# Fitting a minibinder to a putative tagatose 6-phosphate kinase

The target was a putative tagatose 6-phosphate kinase from Enterobacterales, possibly a single domain of it: MKVGPALTFALREAIFALAQIEQELIAPENRSGCLAVIEEVMLDEPQYWKKYYRTGFNDSLLDIRYSLSDRIRYYWPHSRIKNSVETMMVNLQGVDIPLGMISQYLPKQFERIQSGELSAMPHQLIMDKIYDVLRAYRYGCAE

The starting design was a 65-residue minibinder: MSRREIREEVFRRYADRQERFLEENPNAPISELMVEAPKFDREASKATAELAEKLLEEMARRLRR

Computed backbone of the complex, before any changes:
Amino acid sequence: MKVGPALTFALREAIFALAQIEQELIAPENRSGCLAVIEEVMLDEPQYWKKYYRTGFNDSLLDIRYSLSDRIRYYWPHSRIKNSVETMMVNLQGVDIPLGMISQYLPKQFERIQSGELSAMPHQLIMDKIYDVLRAYRYGCAE
Amino acid sequence: MSRREIREEVFRRYADRQERFLEENPNAPISELMVEAPKFDREASKATAELAEKLLEEMARRLRR
């Protein structure tokens, strides 16, 4: 029996949610380009995903975001990707993210912000997404 | 012990480890968490497989009597 890559998927989901928020809030010349960098690196180095993802150009881009095969994990150490993610975090730390955007992209985190359990800071949003995985492990064990 | 119970025990133990790591490193850069997450995912998967293998061996012993 194989345990799924829940933390890898949670990070992918959170990073892409914040990348879309950054695109809406940050002027084009200051954006990290995080999503584009991930796509460019993975397309340029297809050896870790090409046997597992669909082969059409748009199909491979959809699989980068949504595939249940976690091939993205091989690319997390890439310096261009790490740098772009940290740039995105810095950019978003400097702005007020509208709660309406959080409610659409990260609805569980929105609920915790409304209850006072979480602040709307980008690092805390990603950390709470990781904690969602850990809560799911515990709720699945405790009846 | 069922397959569900095996997975729950493994996940509880590894969830405790990951929570401790996060509590000890509350300001860890996301780029560092990205590198660590697949390692944790692989460790949990390996531990689940090892526990399941021990359970199957124990069941085989009981059937042979």
């Amino acid at each position: 029996m194989k345990v799924g890559p829940a933390l890898t998927f949670a990070l992918r989901e959170a990073i892409f949610a914040l990348a879309q928020i950054e695109q809406e809030l940050i002027a084009p010349e200051n954006r990290s380009g995080c999503l584009a960098v991930i796509e460019e690196v993975m397309l340029d180095e297809p050896q870790y995903w090409k046997k597992y993802y669909r082969t059409g150009f748009n199909d491979s881009l959809l699989d980068i975001r949504y595939s249940l095969s976690d091939r993205i994990r091989y690319y997390w150490p890439h310096s261009r990707i790490k740098n772009s993610v940290e740039t995105m975090m810095v950019n978003l730390q400097g702005v007020d993210i509208p709660l309406g955007m959080i409610s659409q992209y990260l609805p569980k985190q929105f609920e915790r912000i409304q209850s006072g359990e979480l602040s709307a800071m980008p690092h805390q949003l990603i950390m709470d997404k990781i904690y969602d995985v850990l809560r799911a492990y515990r709720y699945g064990c405790a009846e | 012990m069922s397959r569900r119970e095996i997975r729950e025990e493994v996940f509880r133990r590894y969830a405790d480890r990951q929570e401790r790591f996060l509590e000890e490193n509350p300001n860890a850069p996301i780029s560092e968490l990205m590198v660590e997450a697949p390692k944790f995912d692989r460790e949990a998967s390996k531990a689940t497989a090892e526990l399941a293998e021990k359970l199957l061996e124990e069941m085989a012993r009981r059937l042979r009597r």

The site was largely helical. The binder's first helix lay along target Tyr131, Leu134, Tyr137 and Arg138, and its connecting loop passed target His123. Its second helix ran from a patch around target Val85 to target Leu7 and Thr8.

None of these binders was made or tested, so all structures and binding effects are predictions. Each candidate mutated the current lead, the best binder so far, and was compared with it.

## The two helices and their connecting loop

The first candidate was Glu8→Trp + Leu33→Val. Binder Glu8 had rested against target Cys141, while Leu33 grazed target Leu11, Met127 and Ile130. The result was a predicted loss. Tryptophan added target Val3, Tyr137 and Gly140, and valine settled against target Met127, so the contacts offered no clear explanation.

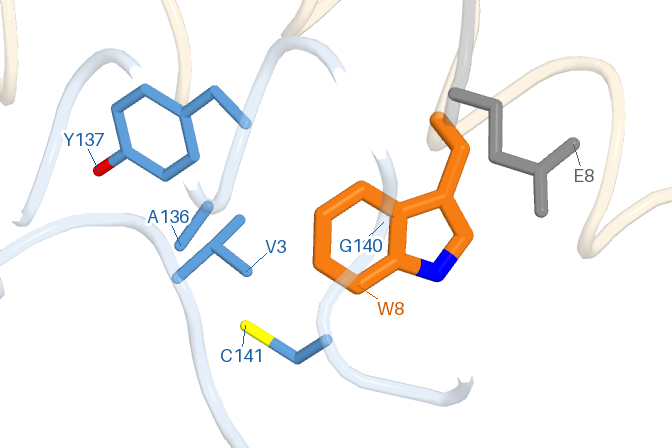
Glu8→Trp, with the old side chain gray, the new one orange, and target residues including Val3, Tyr137 and Cys141 blue. Dashes in these pictures mark polar contacts in a single prediction; some don't hold up in repeat predictions, and the text doesn't count them.

Glu19→Asp + Asp41→Trp changed two acidic residues. Binder Glu19 had formed a salt bridge with target Arg138, and Asp41 had hydrogen-bonded to target Thr8 and the Leu7–Thr8 backbone. The modelled interface deteriorated sharply. No reliable binding pose emerged, though tryptophan plausibly could not replace a small hydrogen-bond acceptor.

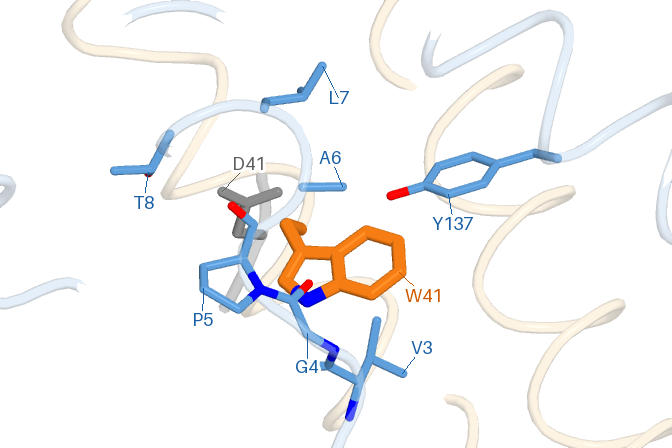
Asp41→Trp, overlaid on the earlier pose, near target Pro5, Leu7 and Thr8.

Ala28→Ile altered a loop residue whose backbone hydrogen-bonded to target His123. The predicted effect was positive, and this became the current lead. Isoleucine kept the bond and reached target Met127. Its branched side chain may have steadied the loop as well as covering nonpolar surface.

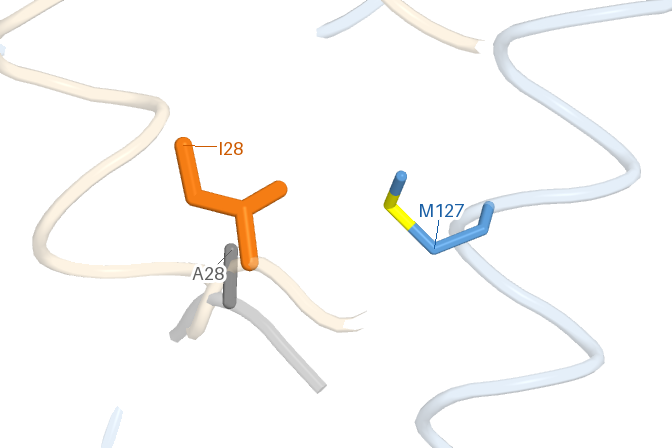
Ala28→Ile beside target Met127.

Phe11→Tyr + Ile28→Thr replaced side chains touching target Val3 and Met127, respectively. The score was essentially unchanged. Tyrosine moved to target Gly4 and Pro5, while threonine kept only the bond to target His123. Threonine branches like isoleucine, so shape may have mattered more here than the lost contact.

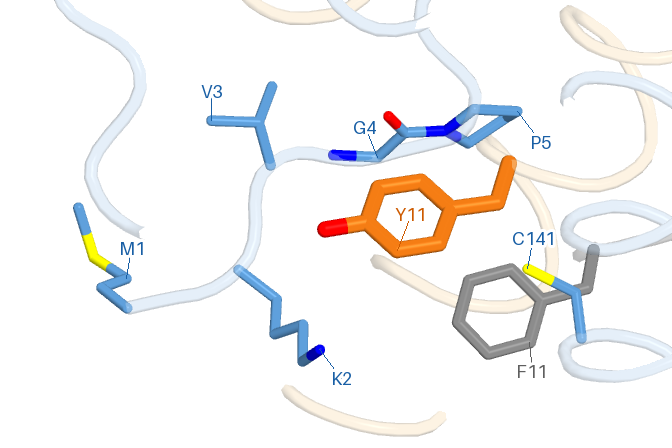
Phe11→Tyr near target Val3, Gly4 and Pro5.

Next came Leu22→Glu + Asp41→Asn. Binder Leu22 had lain against target Leu7 and Tyr131, and Asp41 had hydrogen-bonded to target Thr8. A large predicted loss followed. The pose shifted: glutamate paired with target Arg135, while asparagine touched target Val3 and lacked the hydrogen bond. Either adding charge to a nonpolar contact or removing it from a polar one could have been responsible.

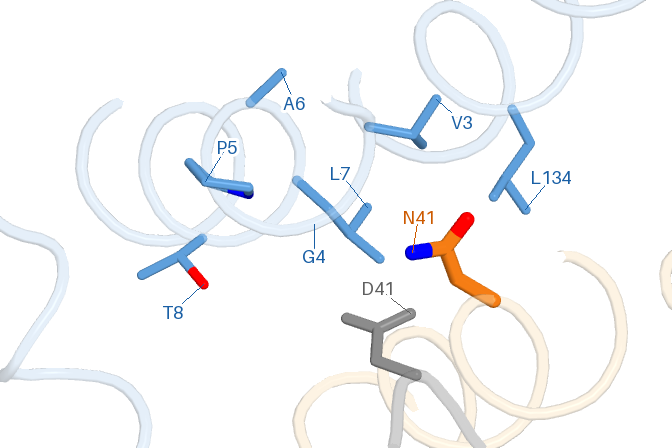
Asp41→Asn near target Val3, Leu7 and Thr8.

## From the first helix to the loop

In Arg12→Gly + Glu19→His, the old arginine had only brushed target Arg138, whereas the glutamate formed a salt bridge with it. The predicted effect was neutral. Glycine made no lasting contact, and histidine lay against target Leu134 and Arg135, suggesting that this salt bridge was replaceable.

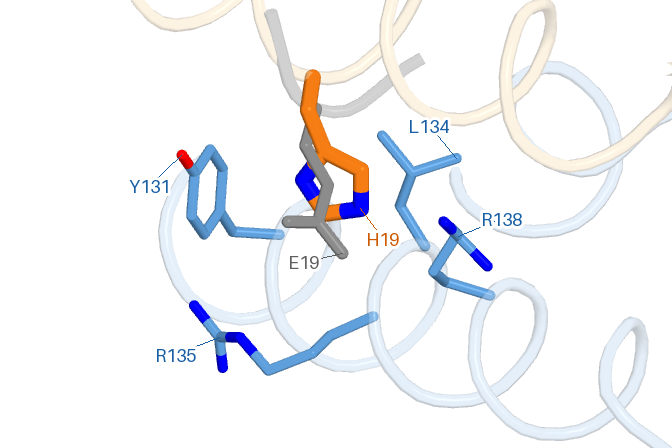
Glu19→His among target Tyr131, Leu134, Arg135 and Arg138.

Phe11→Ser + Gln18→Phe removed a ring from beside target Val3 and placed one where glutamine had met target Ala6, Leu7 and Leu134. The modelled interface held about level. Serine touched target Tyr137, and the new ring met target Leu7, Ile130 and Leu134. A benefit at one position may have offset a cost at the other.

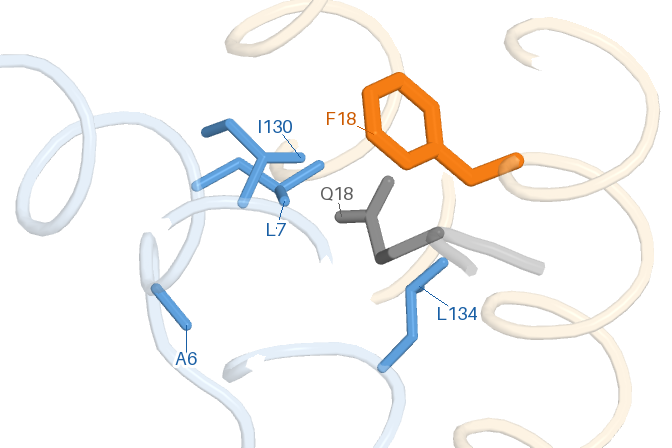
Gln18→Phe among target Ala6, Leu7, Ile130 and Leu134.

Pro29→Leu exchanged a loop residue that skimmed target His123. There was no clear predicted gain or loss. Leucine merely grazed target Glu86, consistent with a peripheral position.

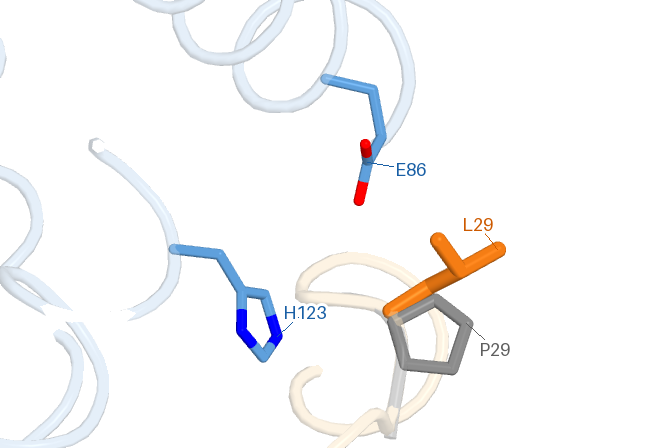
Pro29→Leu near target Glu86 and His123.

Gln18→Phe + Ser45→Glu revisited the glutamine beside target Ala6, Leu7 and Leu134, along with a serine that had no stable partner. This candidate was superior by the score, and both mutations were carried forward. Phenylalanine lay against target Leu7 and Leu134, glutamate just reached target Gly4, and binder Ala15 gained target Leu134 and Tyr137. A ring plausibly suited those leucines better than a polar amide, although neither mutation was tried alone.

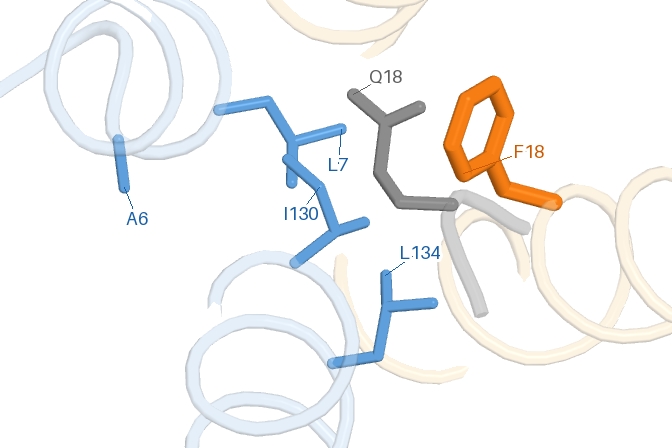
Gln18→Phe with target Leu7 and Leu134, alongside Ala6 and Ile130.

## The second helix near target Arg73 and Tyr74

Pro38→Leu + Arg42→Lys changed two residues touching target Arg73, one of them an arginine that brought like charges together. The modelled interface improved, and the pair joined the current lead. Leucine spread over target Arg73, Tyr74 and Pro77, while lysine met target Tyr74. Broader packing, a more regular helix without proline, and reduced repulsion could each have contributed.

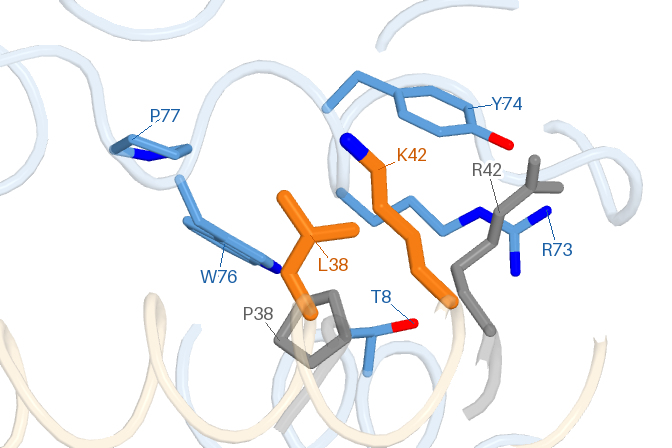
Pro38→Leu + Arg42→Lys near target Arg73, Tyr74 and Pro77.

## Around the target's N-terminus and C-terminal helix

Arg7→Val + Glu24→Arg involved two binder residues without steady target contacts. The predicted effect was negative. Valine reached target Val3, the new arginine stayed free, and binder Asp41 lost its bond to the target Leu7 backbone. That indirect change may have outweighed the added packing.

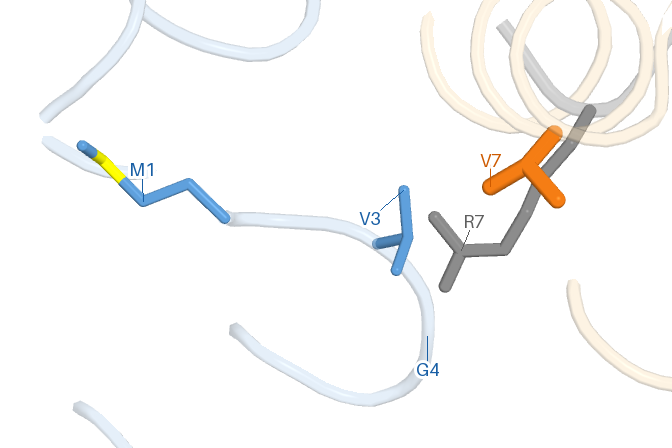
Arg7→Val near target Met1, Val3 and Gly4.

Leu22→Val shortened a side chain resting on target Met127 and Tyr131. It was inferior by the score. Valine retained both partners, but binder Asp16 lost its salt bridge to target Arg138, and binder Ala15 left target Leu134. Leucine's reach and preference for helices may have helped seat this whole stretch.

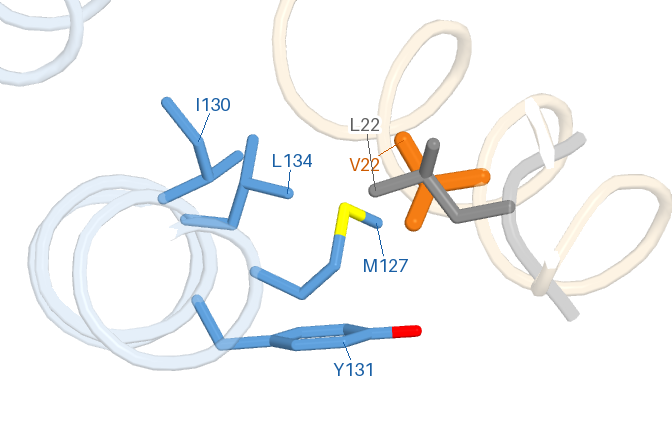
Leu22→Val beside target Met127 and Tyr131.

Phe40→Val removed a ring spanning target Leu7 and Tyr137. The modelled interface deteriorated. Valine scarcely reached target Leu7, and binder Phe18 lost target Leu134. The smaller side chain probably left this hydrophobic cluster underfilled.

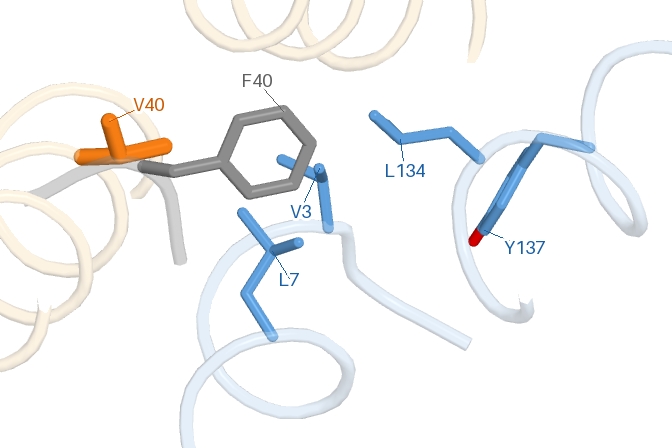
Phe40→Val among target Val3, Leu7, Leu134 and Tyr137.

Phe11→Ser + Tyr14→Arg replaced one ring touching target Tyr137 and another with no regular partner. This brought a predicted loss. Serine still met target Tyr137 and arginine brushed it, but binder Ala15 lost target Leu134. Reduced aromatic bulk may have loosened local packing, though the two effects could not be separated.

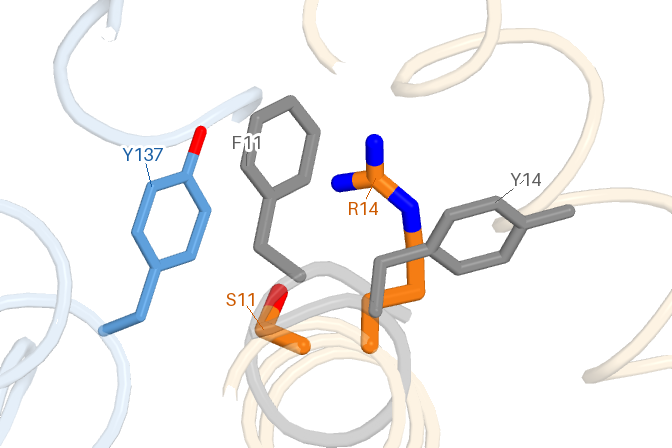
Phe11→Ser + Tyr14→Arg beside target Tyr137.

Asp41→Phe changed only the residue hydrogen-bonded to target Leu7 and Thr8. By the score, the candidate was inferior. Phenylalanine lay against target Arg73, and the bonds disappeared. Together with the tryptophan and asparagine candidates, this suggested a preference for a compact carboxylate, which readily accepts hydrogen bonds from backbone amides at the start of a helix.

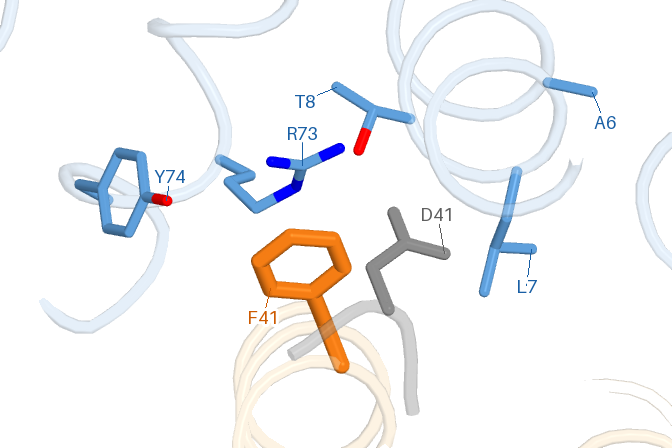
Asp41→Phe near target Leu7, Thr8 and Arg73.

## The ends of the binder

Arg4→Pro altered a residue leaning on target Met1. The predicted effect was negligible. Proline made no persistent contact, so that interaction seemed dispensable, and proline is often tolerated in a helix's first turn.

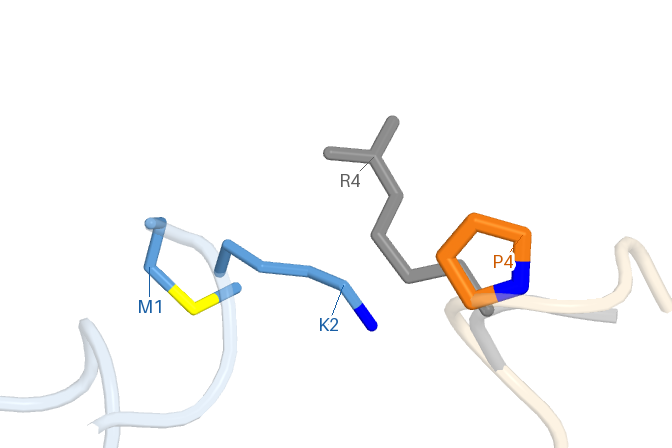
Arg4→Pro near target Met1 and Lys2.

Ala49→Ser + Ala60→Gly changed two alanines outside the interface. The candidate scored about the same as the current lead. Neither replacement engaged the target, which probably explained the indifference.

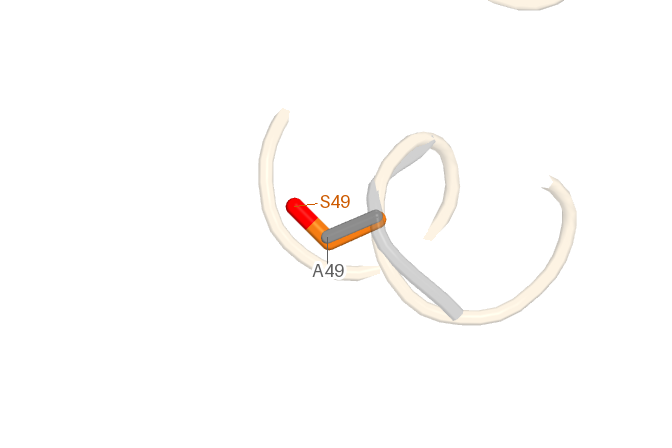
Ala49→Ser, with no target residue close enough to draw.

## The helix faces along target Leu7, Tyr131 and Arg138

Arg12→Trp + Ala37→Met enlarged residues touching target Arg138 and Leu7, respectively. The outcome was a predicted loss. Tryptophan met target Tyr137 and Cys141, and methionine added target Leu11. However, binder Asp16 lost its salt bridge, and binder Ala15 and Phe18 both left target Leu134, suggesting that the added bulk displaced the first helix.

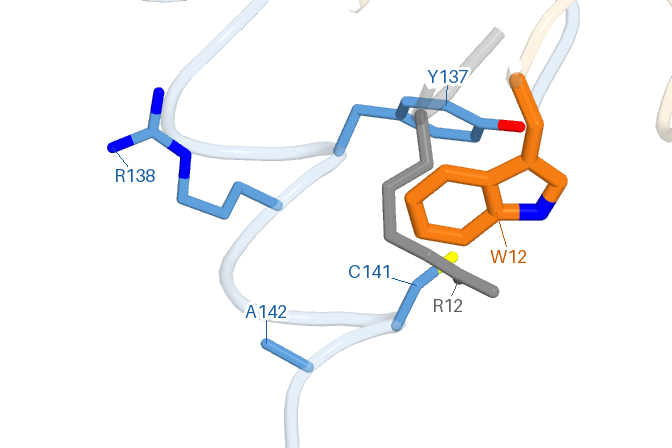
Arg12→Trp near target Tyr137, Arg138 and Cys141.

Leu22→Pro returned to the leucine on target Met127 and Tyr131. The predicted effect was strongly negative. Proline touched target Tyr131 and Leu134, while binder Ala15 lost target Leu134 and Tyr137. Lacking a backbone amide hydrogen, proline probably distorted the helix this far from its start.

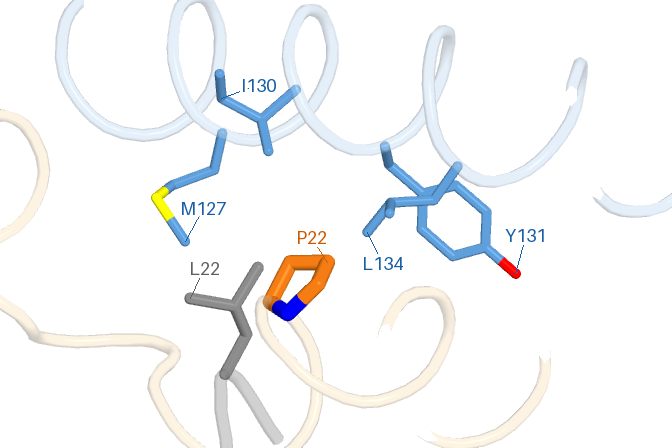
Leu22→Pro among target Met127, Tyr131 and Leu134.

## The whole interface

The best design combined Gln18→Phe + Ala28→Ile + Pro38→Leu + Arg42→Lys + Ser45→Glu. It showed a large predicted gain over the start, with a confidently modelled interface.

Its sequence was: MSRREIREEVFRRYADRFERFLEENPNIPISELMVEALKFDKEAEKATAELAEKLLEEMARRLRR

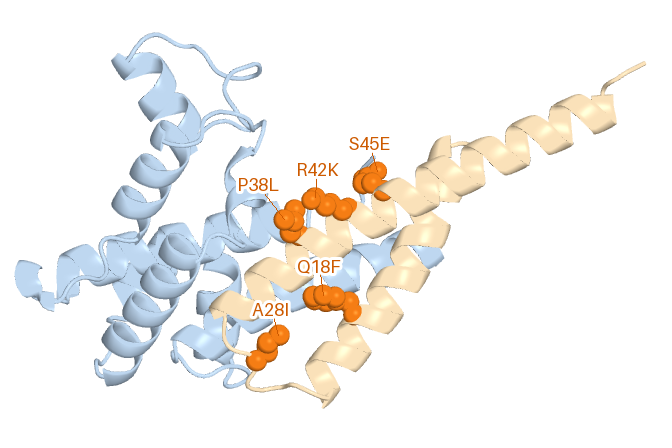
The final complex, with the target pale blue, the binder pale orange, and side chains that differ from the start as orange spheres.

For this target, the predictions favored hydrophobic packing around a precise polar anchor: aspartate at binder position 41, hydrogen-bonded to target Leu7 and Thr8. They favored a large ring at position 40, leucine at 22 against target Met127 and Tyr131, and a branched residue such as isoleucine at 28. Phenylalanine at 18, leucine at 38 and lysine at 42 also fitted, though their support came from paired mutations.

Binder Ile30 and Met34 covered the patch around target Val85, while binder Ser31 and Asp16 made polar contacts with target Glu86 and Arg138, respectively. These helped carry the modelled interface but were never varied.

The predictions argued against replacing binder Asp41, shrinking Leu22 or Phe40, or putting proline at 22. Extra bulk also called for caution: every candidate that introduced tryptophan was a predicted loss, even when it made new contacts.